The target was a PaaI family thioesterase from Marinobacterium. Its binding site lay across several β-strands and the neighbouring loops, where aromatic side chains sat among many charged ones. The binder was a 64-residue miniprotein with two helices and a loop at each end.

Target sequence: MQQLLDLVKQAHVSGDYQPLVDLIPYARVLGVQCECYGEEVIFRLPARPDNIGNPTIPAIHGGVIASFMELTALFQLTLQLPQPGLAKIIDFSLDYMRAGLDRDTFAICHISRQGRRVGNCSVLAWQERKSKPIAQARAHFLLDTDKES

Starting binder sequence: DERYNRPRRPKTPELRAEDRRLFIALLDADQRGDEAEAERLFKELDEFKRAAEDAGYNMTGGAQ

Predicted starting complex, target first:
């Protein structure tokens, strides 16, 4: 917890969030990257042959897209909430809008709060233009404000 | 796919800079709703990546 909070603080100062992504073994397996563009953090899933699920198109496996978008939400919660690890993502719901082609995929997550204990996040994933996404997801997250010890 | 089996060189600093420049420009045009500029920039980025791939560079990922 303290080490994670220190890494988040360092990332905000430097603008380099990749060390946080690299803490997650599965994110490293997928090759997930993140970069700042202005004040926005954008996550990238590089094109890789291991991620292809339908070789005929070819198309990225839907499960890989889902995992990438869930990781995106996890990282954004870690970056943006004042205490990393207090939020738990629940009821993650994903809509596939078009096949993810054999090219880089980008994602962002926006967080909003609806109460003291509940918040929403939305994830948008795209490959070419952000206005023409390949998938979108929504989730609630719970804040454990009673967890003091 | 033959594309995945071929060794590729990492992006040079110049290729990384141009890739980033075009990506940011495209994102900005798309966000402001400038459809003609977004379409032009998408085509320019796509052509840039294809030319670099034809020259043997790996254009996937941001830092490569």
């Amino acid at each position: 917890m303290q080490q994670l909070l220190d890494l988040v603080k360092q990332a905000h100062v430097s603008g380099d969030y990749q060390p946080l992504v690299d803490l997650i073994p599965y994110a490293r397996v997928l090759g997930v990257q993140c970069e700042c563009y202005g004040e926005e953090v954008i996550f990238r899933l590089p094109a890789r042959p291991d991620n292809i699920g339908n070789p005929t198109i070819p198309a990225i496996h839907g499960g890989v897209i889902a995992s990438f978008m869930e990781l995106t939400a996890l990282f954004q919660l870690t970056l943006q909430l004042p205490q990393p690890g207090l939020a738990k993502i629940i009821d993650f719901s994903l809509d596939y809008m078009r096949a993810g082609l054999d090219r880089d995929t980008f994602a962002i997550c926006h967080i909003s709060r609806q109460g003291r204990r509940v918040g929403n996040c939305s994830v948008l994933a795209w490959q070419e233009r952000k206005s023409k996404p390949i998938a979108q997801a929504r989730a609630h997250f719970l804040l454990d404000t009673d967890k003091e010890s | 796919d033959e594309r995945y089996n071929r060794p590729r060189r990492p992006k040079t600093p110049e290729l990384r800079a141009e890739d980033r420049r075009l990506f940011i420009a495209l994102l900005d045009a798309d966000q402001r709703g400038d459809e003609a500029e977004a379409e032009r920039l998408f085509k320019e980025l796509d052509e840039f990546k294809r030319a670099a791939e034809d020259a043997g560079y790996n254009m996937t990922g941001g830092a490569q």

All structures and binding effects described here were predicted by computation, and none should be taken as an experimental result.

## Mutant 1: A63D

Binder A63, in the C-terminal loop, only grazed target Q33 and E35. Introduced into the starting design, A63D did not appreciably alter predicted binding. The aspartate lay against target E35 and formed a backbone hydrogen bond to it, but also brought two negative charges together. These effects may have cancelled, and the edit was not kept.

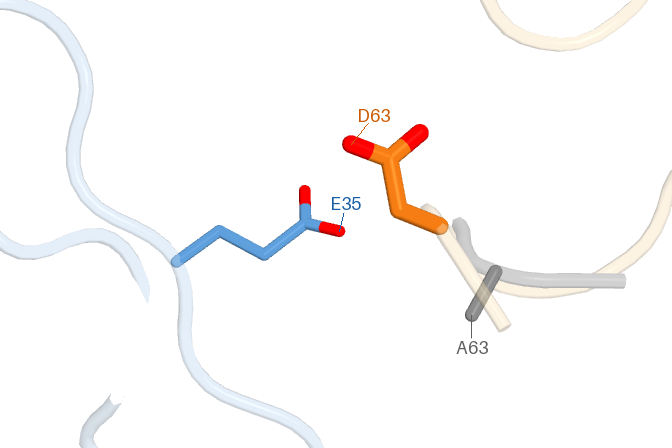
A63D beside target E35, with the old side chain in gray, the new one in orange and target residues in blue. Here and below, any dashes link polar atoms that lie close in one sampled model; only those that persist from model to model count as bonds in the text.

## Mutant 2: Y4K

In the N-terminal loop, binder Y4 rested against target P49 and D102 and hydrogen-bonded to D102. For Y4K, the prediction was probably no real difference in affinity. The lysine made no lasting contact with the target, which suggested that the tyrosine contributed little at this stage. The starting design was retained.

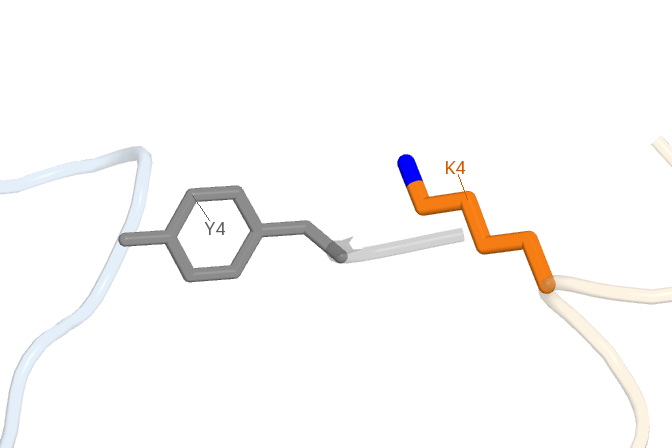
Y4K, with the old binder overlaid on the new pose and no target residue near enough to draw.

## Mutant 3: F42R

Binder F42, on helix 2, lay against target E128. With F42R, the predicted affinity fell sharply. The binder adopted a different pose, in which the arginine merely brushed target R103, Q127 and E128. A long, positive side chain may have been poorly suited to a spot near target R129, even with a glutamate close by. The edit was rejected.

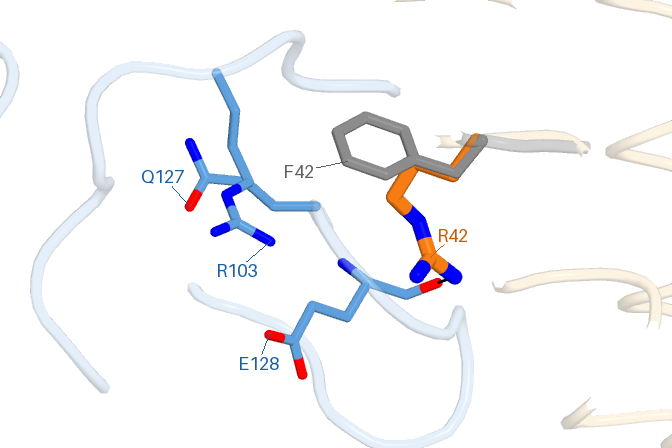
F42R near target R103, Q127 and E128, with the old binder overlaid on the new pose.

## Mutant 4: Q64T

The binder's last residue, Q64, had no stable contact with the target. Swapping in Q64T left modelled binding essentially unchanged. Threonine found no partner either, as might be expected at a loose chain end, and the edit was set aside.

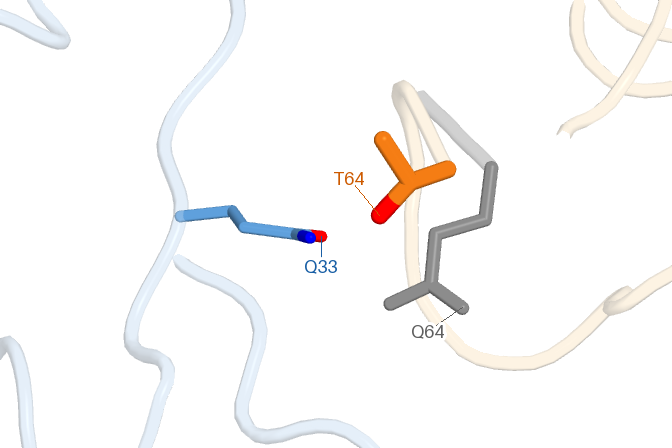
Q64T at the end of the binder, shown with target Q33.

## Mutant 5: A63G

This edit removed the methyl group of binder A63, which lightly touched target Q33 and E35. The likely result of A63G was no real change in predicted affinity. Glycine kept only a faint contact with target Q33. Since aspartate had also been neutral, the position appeared to matter little, and alanine stayed.

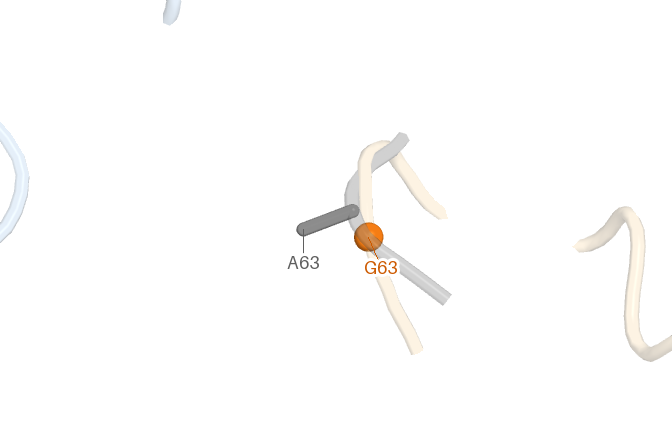
A63G, with no target residue near enough to draw.

## Mutant 6: Q31D

Binder Q31, on helix 1, made only glancing contact with target K130. With Q31D, the predicted affinity rose. The aspartate formed a salt bridge with K130, and binder L26 and F42 gained contacts with target R129. A negative charge probably suited this loop, with its consecutive basic residues, better than a neutral amide. This mutant became the best design so far.

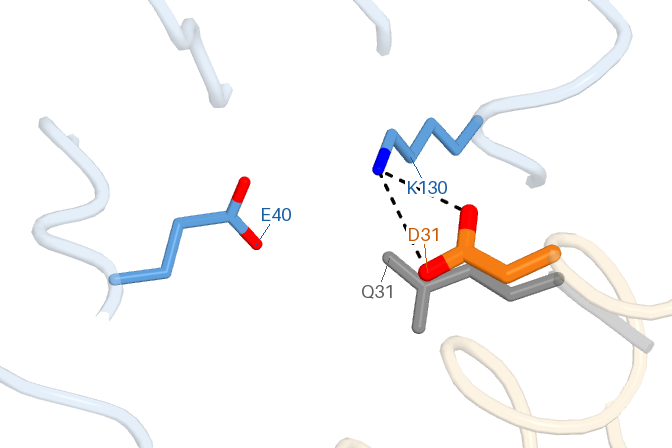
Q31D, shown with target E40 and K130.

## Mutant 7: E35R

On helix 2, binder E35 formed a salt bridge with target R129. Placed in the best design so far, E35R severely impaired predicted binding. No reliable pose emerged, so the new contacts could not be described. Reversing the charge presumably replaced attraction to the basic loop with repulsion, and the glutamate was retained.

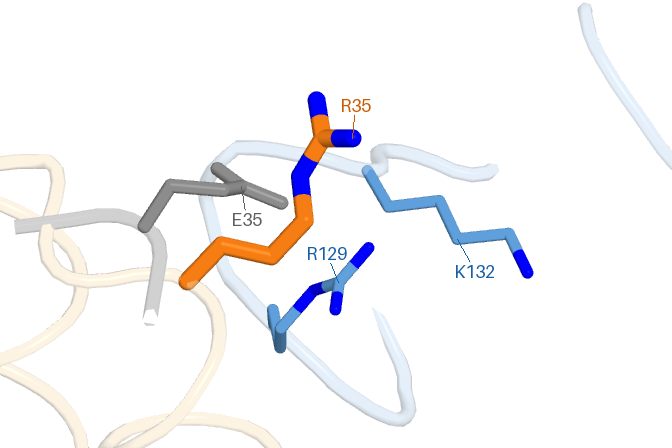
The binder edit E35R, shown with target R129 and K132.

## Mutant 8: F23V

Binder F23, on helix 1, sat against a hydrophobic patch formed by target Y37, I42 and F106. The prediction for F23V was a large loss of affinity. Valine still touched Y37 and F106 but no longer reached I42. It was probably too small to cover the patch, and a new salt bridge between binder D19 and target R44 did not compensate. Phenylalanine was kept.

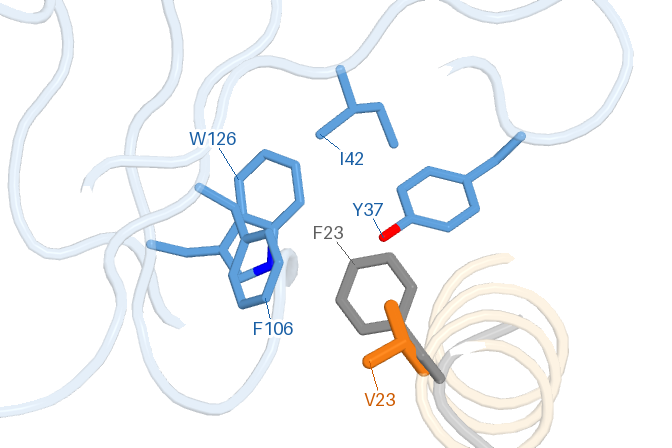
F23V among target Y37, I42, F106 and W126.

## Mutant 9: F42V

In the best design so far, binder F42 contacted both E128 and R129 of the target. With F42V, the computed affinity increased. Valine touched only R129, and the surrounding contacts shifted: binder A38 met R129 while L26 left it, and salt bridges appeared from binder E35 to target K132 and from binder R20 to target E35.

A compact, uncharged side chain may have let helix 2 settle against the basic loop, a reading consistent with the earlier result for the long, charged arginine. F42V was carried forward with Q31D.

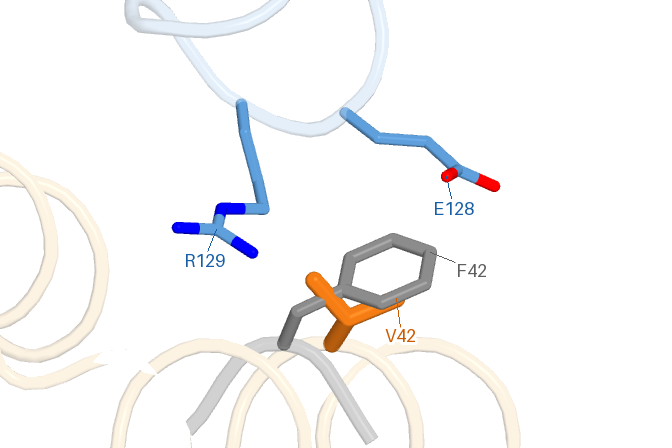
F42V beside target E128 and R129.

## Mutant 10: L15Q/T60D

Binder L15, on helix 1, had no persistent target contact, while T60, in the C-terminal loop, touched target A47. Added together, L15Q/T60D strengthened predicted binding. Q15 remained clear of the target, and D60 kept the A47 contact while placing its charge near that of target D104. At the other end of the binder, R3 gained a hydrogen bond to the backbone of target D102, and Y4 gained contact with target R48.

Closer engagement of the N-terminal loop may have helped, but the contacts at the edited positions did not explain the gain, and neither edit was tested alone. Both joined the best design so far.

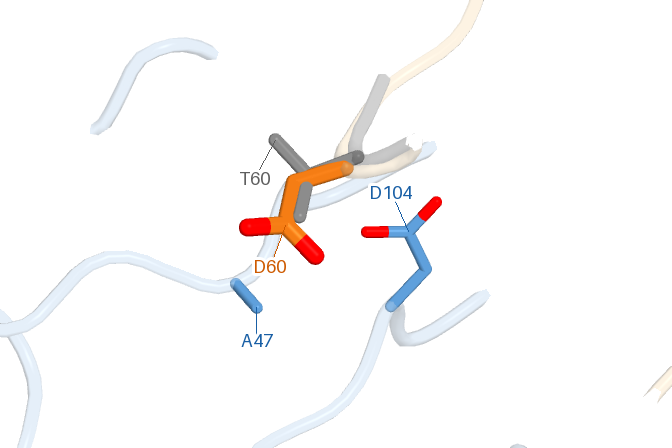
T60D, shown with target A47 and D104.

## Mutant 11: G61H

Binder G61 used its backbone to hydrogen-bond to target R44 and D104. For G61H, a large drop in affinity was predicted. Histidine lay against target E35 and R44 and hydrogen-bonded to E35, but the original backbone bonds were gone. Binder R3 and Y4 also lost contacts with target D102. Glycine probably allowed a close approach that a side chain obstructed, and it was retained.

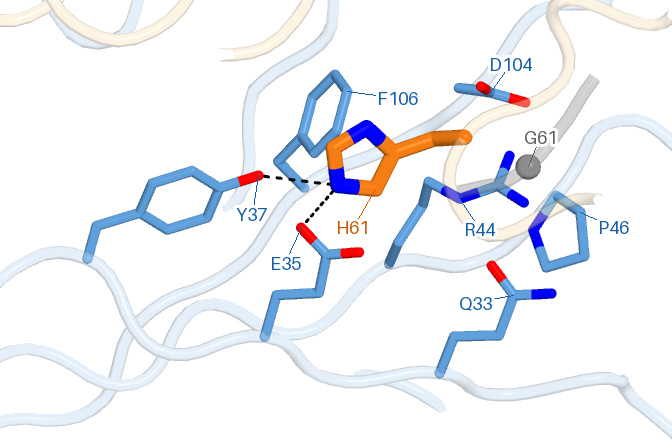
G61H, surrounded by target residues including E35, R44, D104 and F106.

## Mutant 12: Y4F

By now, binder Y4 lay against target A47, R48, P49 and D102, and hydrogen-bonded to D102 and the backbone of R48. With Y4F, the predicted affinity fell. Phenylalanine touched the same residues but made neither hydrogen bond. Binder R3 lost its bond to the backbone of target D102, and binder A38 left target R129.

The hydroxyl group therefore seemed useful in this design. The neutral Y4K result had come from the starting design, where the tyrosine was less extensively engaged. Y4F was discarded.

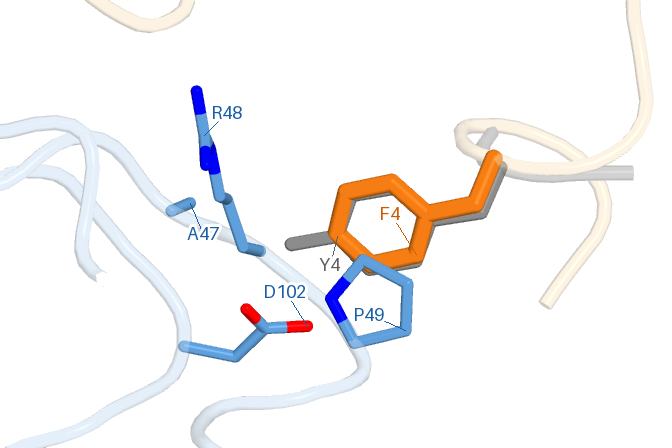
Y4F against target A47, R48, P49 and D102.

## Mutant 13: Y4F/M59K

Here the same edit at binder Y4, which contacted target residues 47–49 and D102, was paired with one at M59, which grazed target D104. In the best design so far, Y4F/M59K weakened modelled binding. F4 had no stable contact, K59 only skimmed target R44, and binder R3 lost its bonds to target D102, although binder K49 gained a salt bridge with target D104. Y4F alone had already been unfavorable, so the effect of M59K remained unclear. Neither was kept.

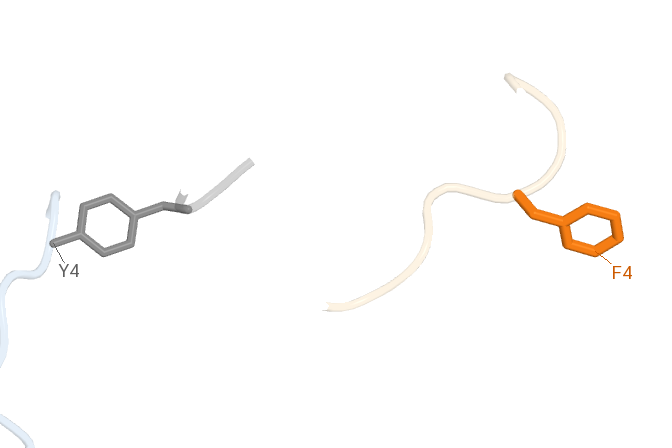
Y4F, with the old binder overlaid on the new pose and no target residue near enough to draw.

## Mutant 14: G61A/G62F

Both binder glycines made backbone hydrogen bonds, G61 to target R44 and D104, and G62 to target Q33. The prediction for G61A/G62F was a substantial loss of affinity. A61 kept the R44 bond and touched target F106, while F62 spread across target Q33, C34, E35, Y37, I42, R44 and F106. Binder D60 also gained a salt bridge with R44.

However, the hydrogen bonds to D104 and Q33 disappeared, as did those from binder R3 to target D102. The added bulk may have displaced the loop, though the two edits could not be judged separately. Both were rejected.

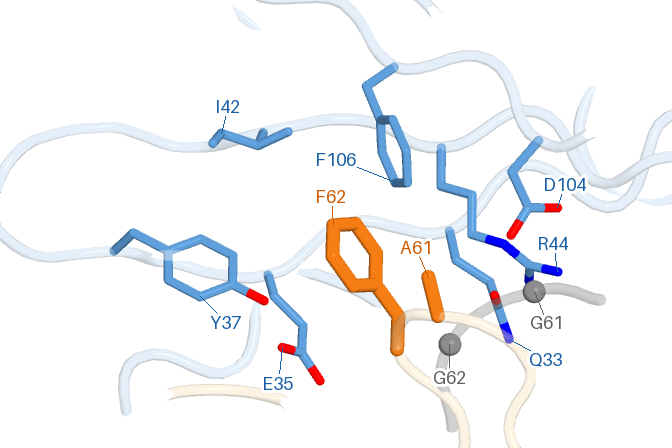
G61A/G62F, shown with target residues including Q33, Y37, R44, D104 and F106.

## Mutant 15: D19E/K49Y

Binder D19, on helix 1, was in marginal contact with target R44, and K49, on helix 2, held a positive charge near that same arginine. With D19E/K49Y, the computed affinity dropped steeply. E19 still only brushed R44, Y49 found no steady partner, and binder R3 lost its bonds to target D102. The local contacts did not account for so large a loss, and neither edit was carried forward.

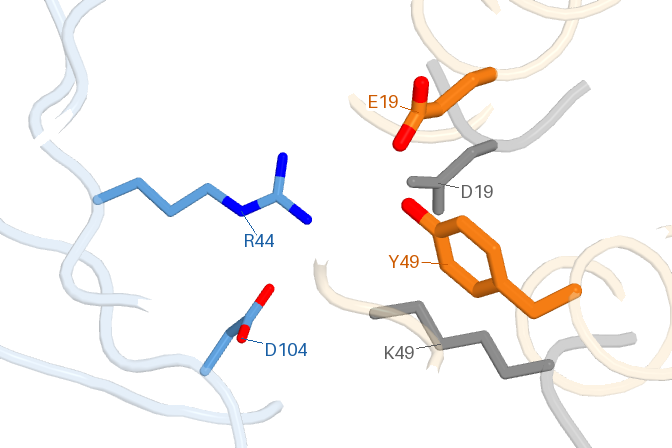
D19E/K49Y, shown with target R44 and D104.

## Mutant 16: D30H

Binder D30, on helix 1, formed a salt bridge with target R129 and hydrogen bonds to S131 and to the backbone of K130 and S131. Substituted into the best design so far, D30H greatly impaired predicted binding. The mutant could not be placed with confidence. A bulkier, largely neutral ring was probably unable to reproduce the network around the small carboxylate, and aspartate stayed.

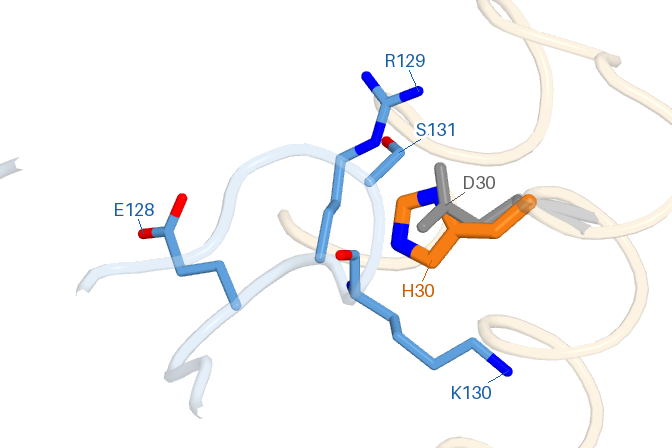
D30H beside target E128, R129, K130 and S131, with the mutant overlaid on the earlier design's pose.

## Mutant 17: F23W/D30E

These edits enlarged binder F23, on the target's Y37/I42/F106 patch, and binder D30, at the target's R129–S131 loop. For F23W/D30E, the prediction was much weaker binding. W23 touched target E35, I42 and F106 but left Y37. E30 kept the R129 salt bridge but lost the bond to the S131 backbone. Binder L27 and D28 now met target Y37 while R20 left it, and the salt bridge from binder D31 to target K130 broke.

The larger side chains may have shifted helix 1, although neither could be singled out. The pair was discarded.

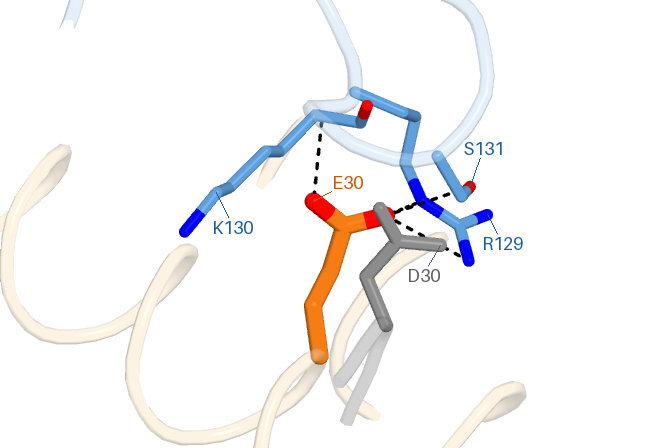
D30E beside target R129, K130 and S131.

## Mutant 18: E39N

Binder E39, on helix 2, formed salt bridges with target R129 and K132. With E39N, the predicted affinity declined. Asparagine managed only a hydrogen bond to R129. Binder L27 also lost contact with target W126, while binder D19 gained a salt bridge with target R44. The shorter, neutral amide was probably a poorer partner for the basic loop, and the edit was not kept.

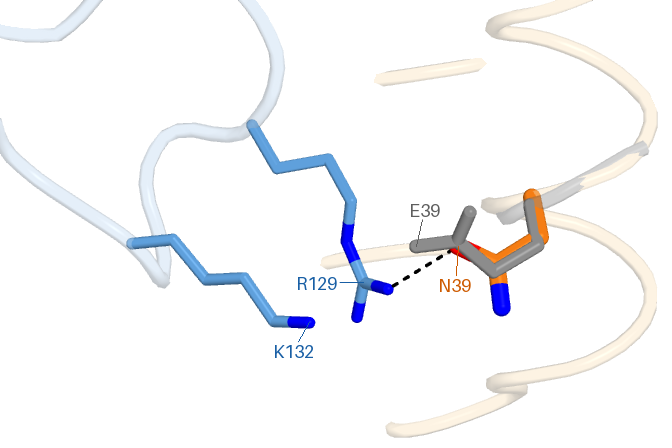
E39N, shown with target R129 and K132.

## The best design and the target's preferences

The best design overall was mutant 10, carrying L15Q/Q31D/F42V/T60D. It was predicted to bind far better than the starting design, and its interface was modelled with confidence.

Final binder sequence: DERYNRPRRPKTPEQRAEDRRLFIALLDADDRGDEAEAERLVKELDEFKRAAEDAGYNMDGGAQ

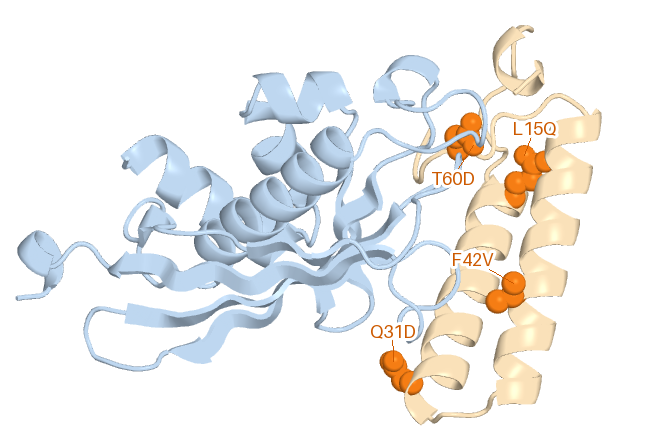
The final complex, with the target in pale blue, the binder in pale orange and the side chains that differ from the start as orange spheres.

Above all, the predictions favored acidic side chains facing the target's R129–K132 loop: aspartate at binder positions 30 and 31, and glutamate at 35 and 39. Removing the charge at 30 or 39, or reversing it at 35, was unfavorable. At binder position 42, compact valine was preferred to phenylalanine, and arginine fared much worse.

The target's Y37/I42/F106 patch was best served by phenylalanine at binder position 23. Valine appeared too small, and tryptophan was tried only in an unfavorable pair. Binder R20, I24 and L27 supplied neighbouring contacts but were never varied.

In the loops, the predictions favored glycine at binder position 61, and possibly 62, for backbone hydrogen bonds to target R44, D104 and Q33. They also favored tyrosine at position 4, beside target R48 and D102, once that loop was closely engaged. Positions 63 and 64 tolerated the edits tried. The changes to avoid were lost negative charge opposite the basic loop, a small side chain on the hydrophobic patch, and added bulk where the binder's backbone met the target.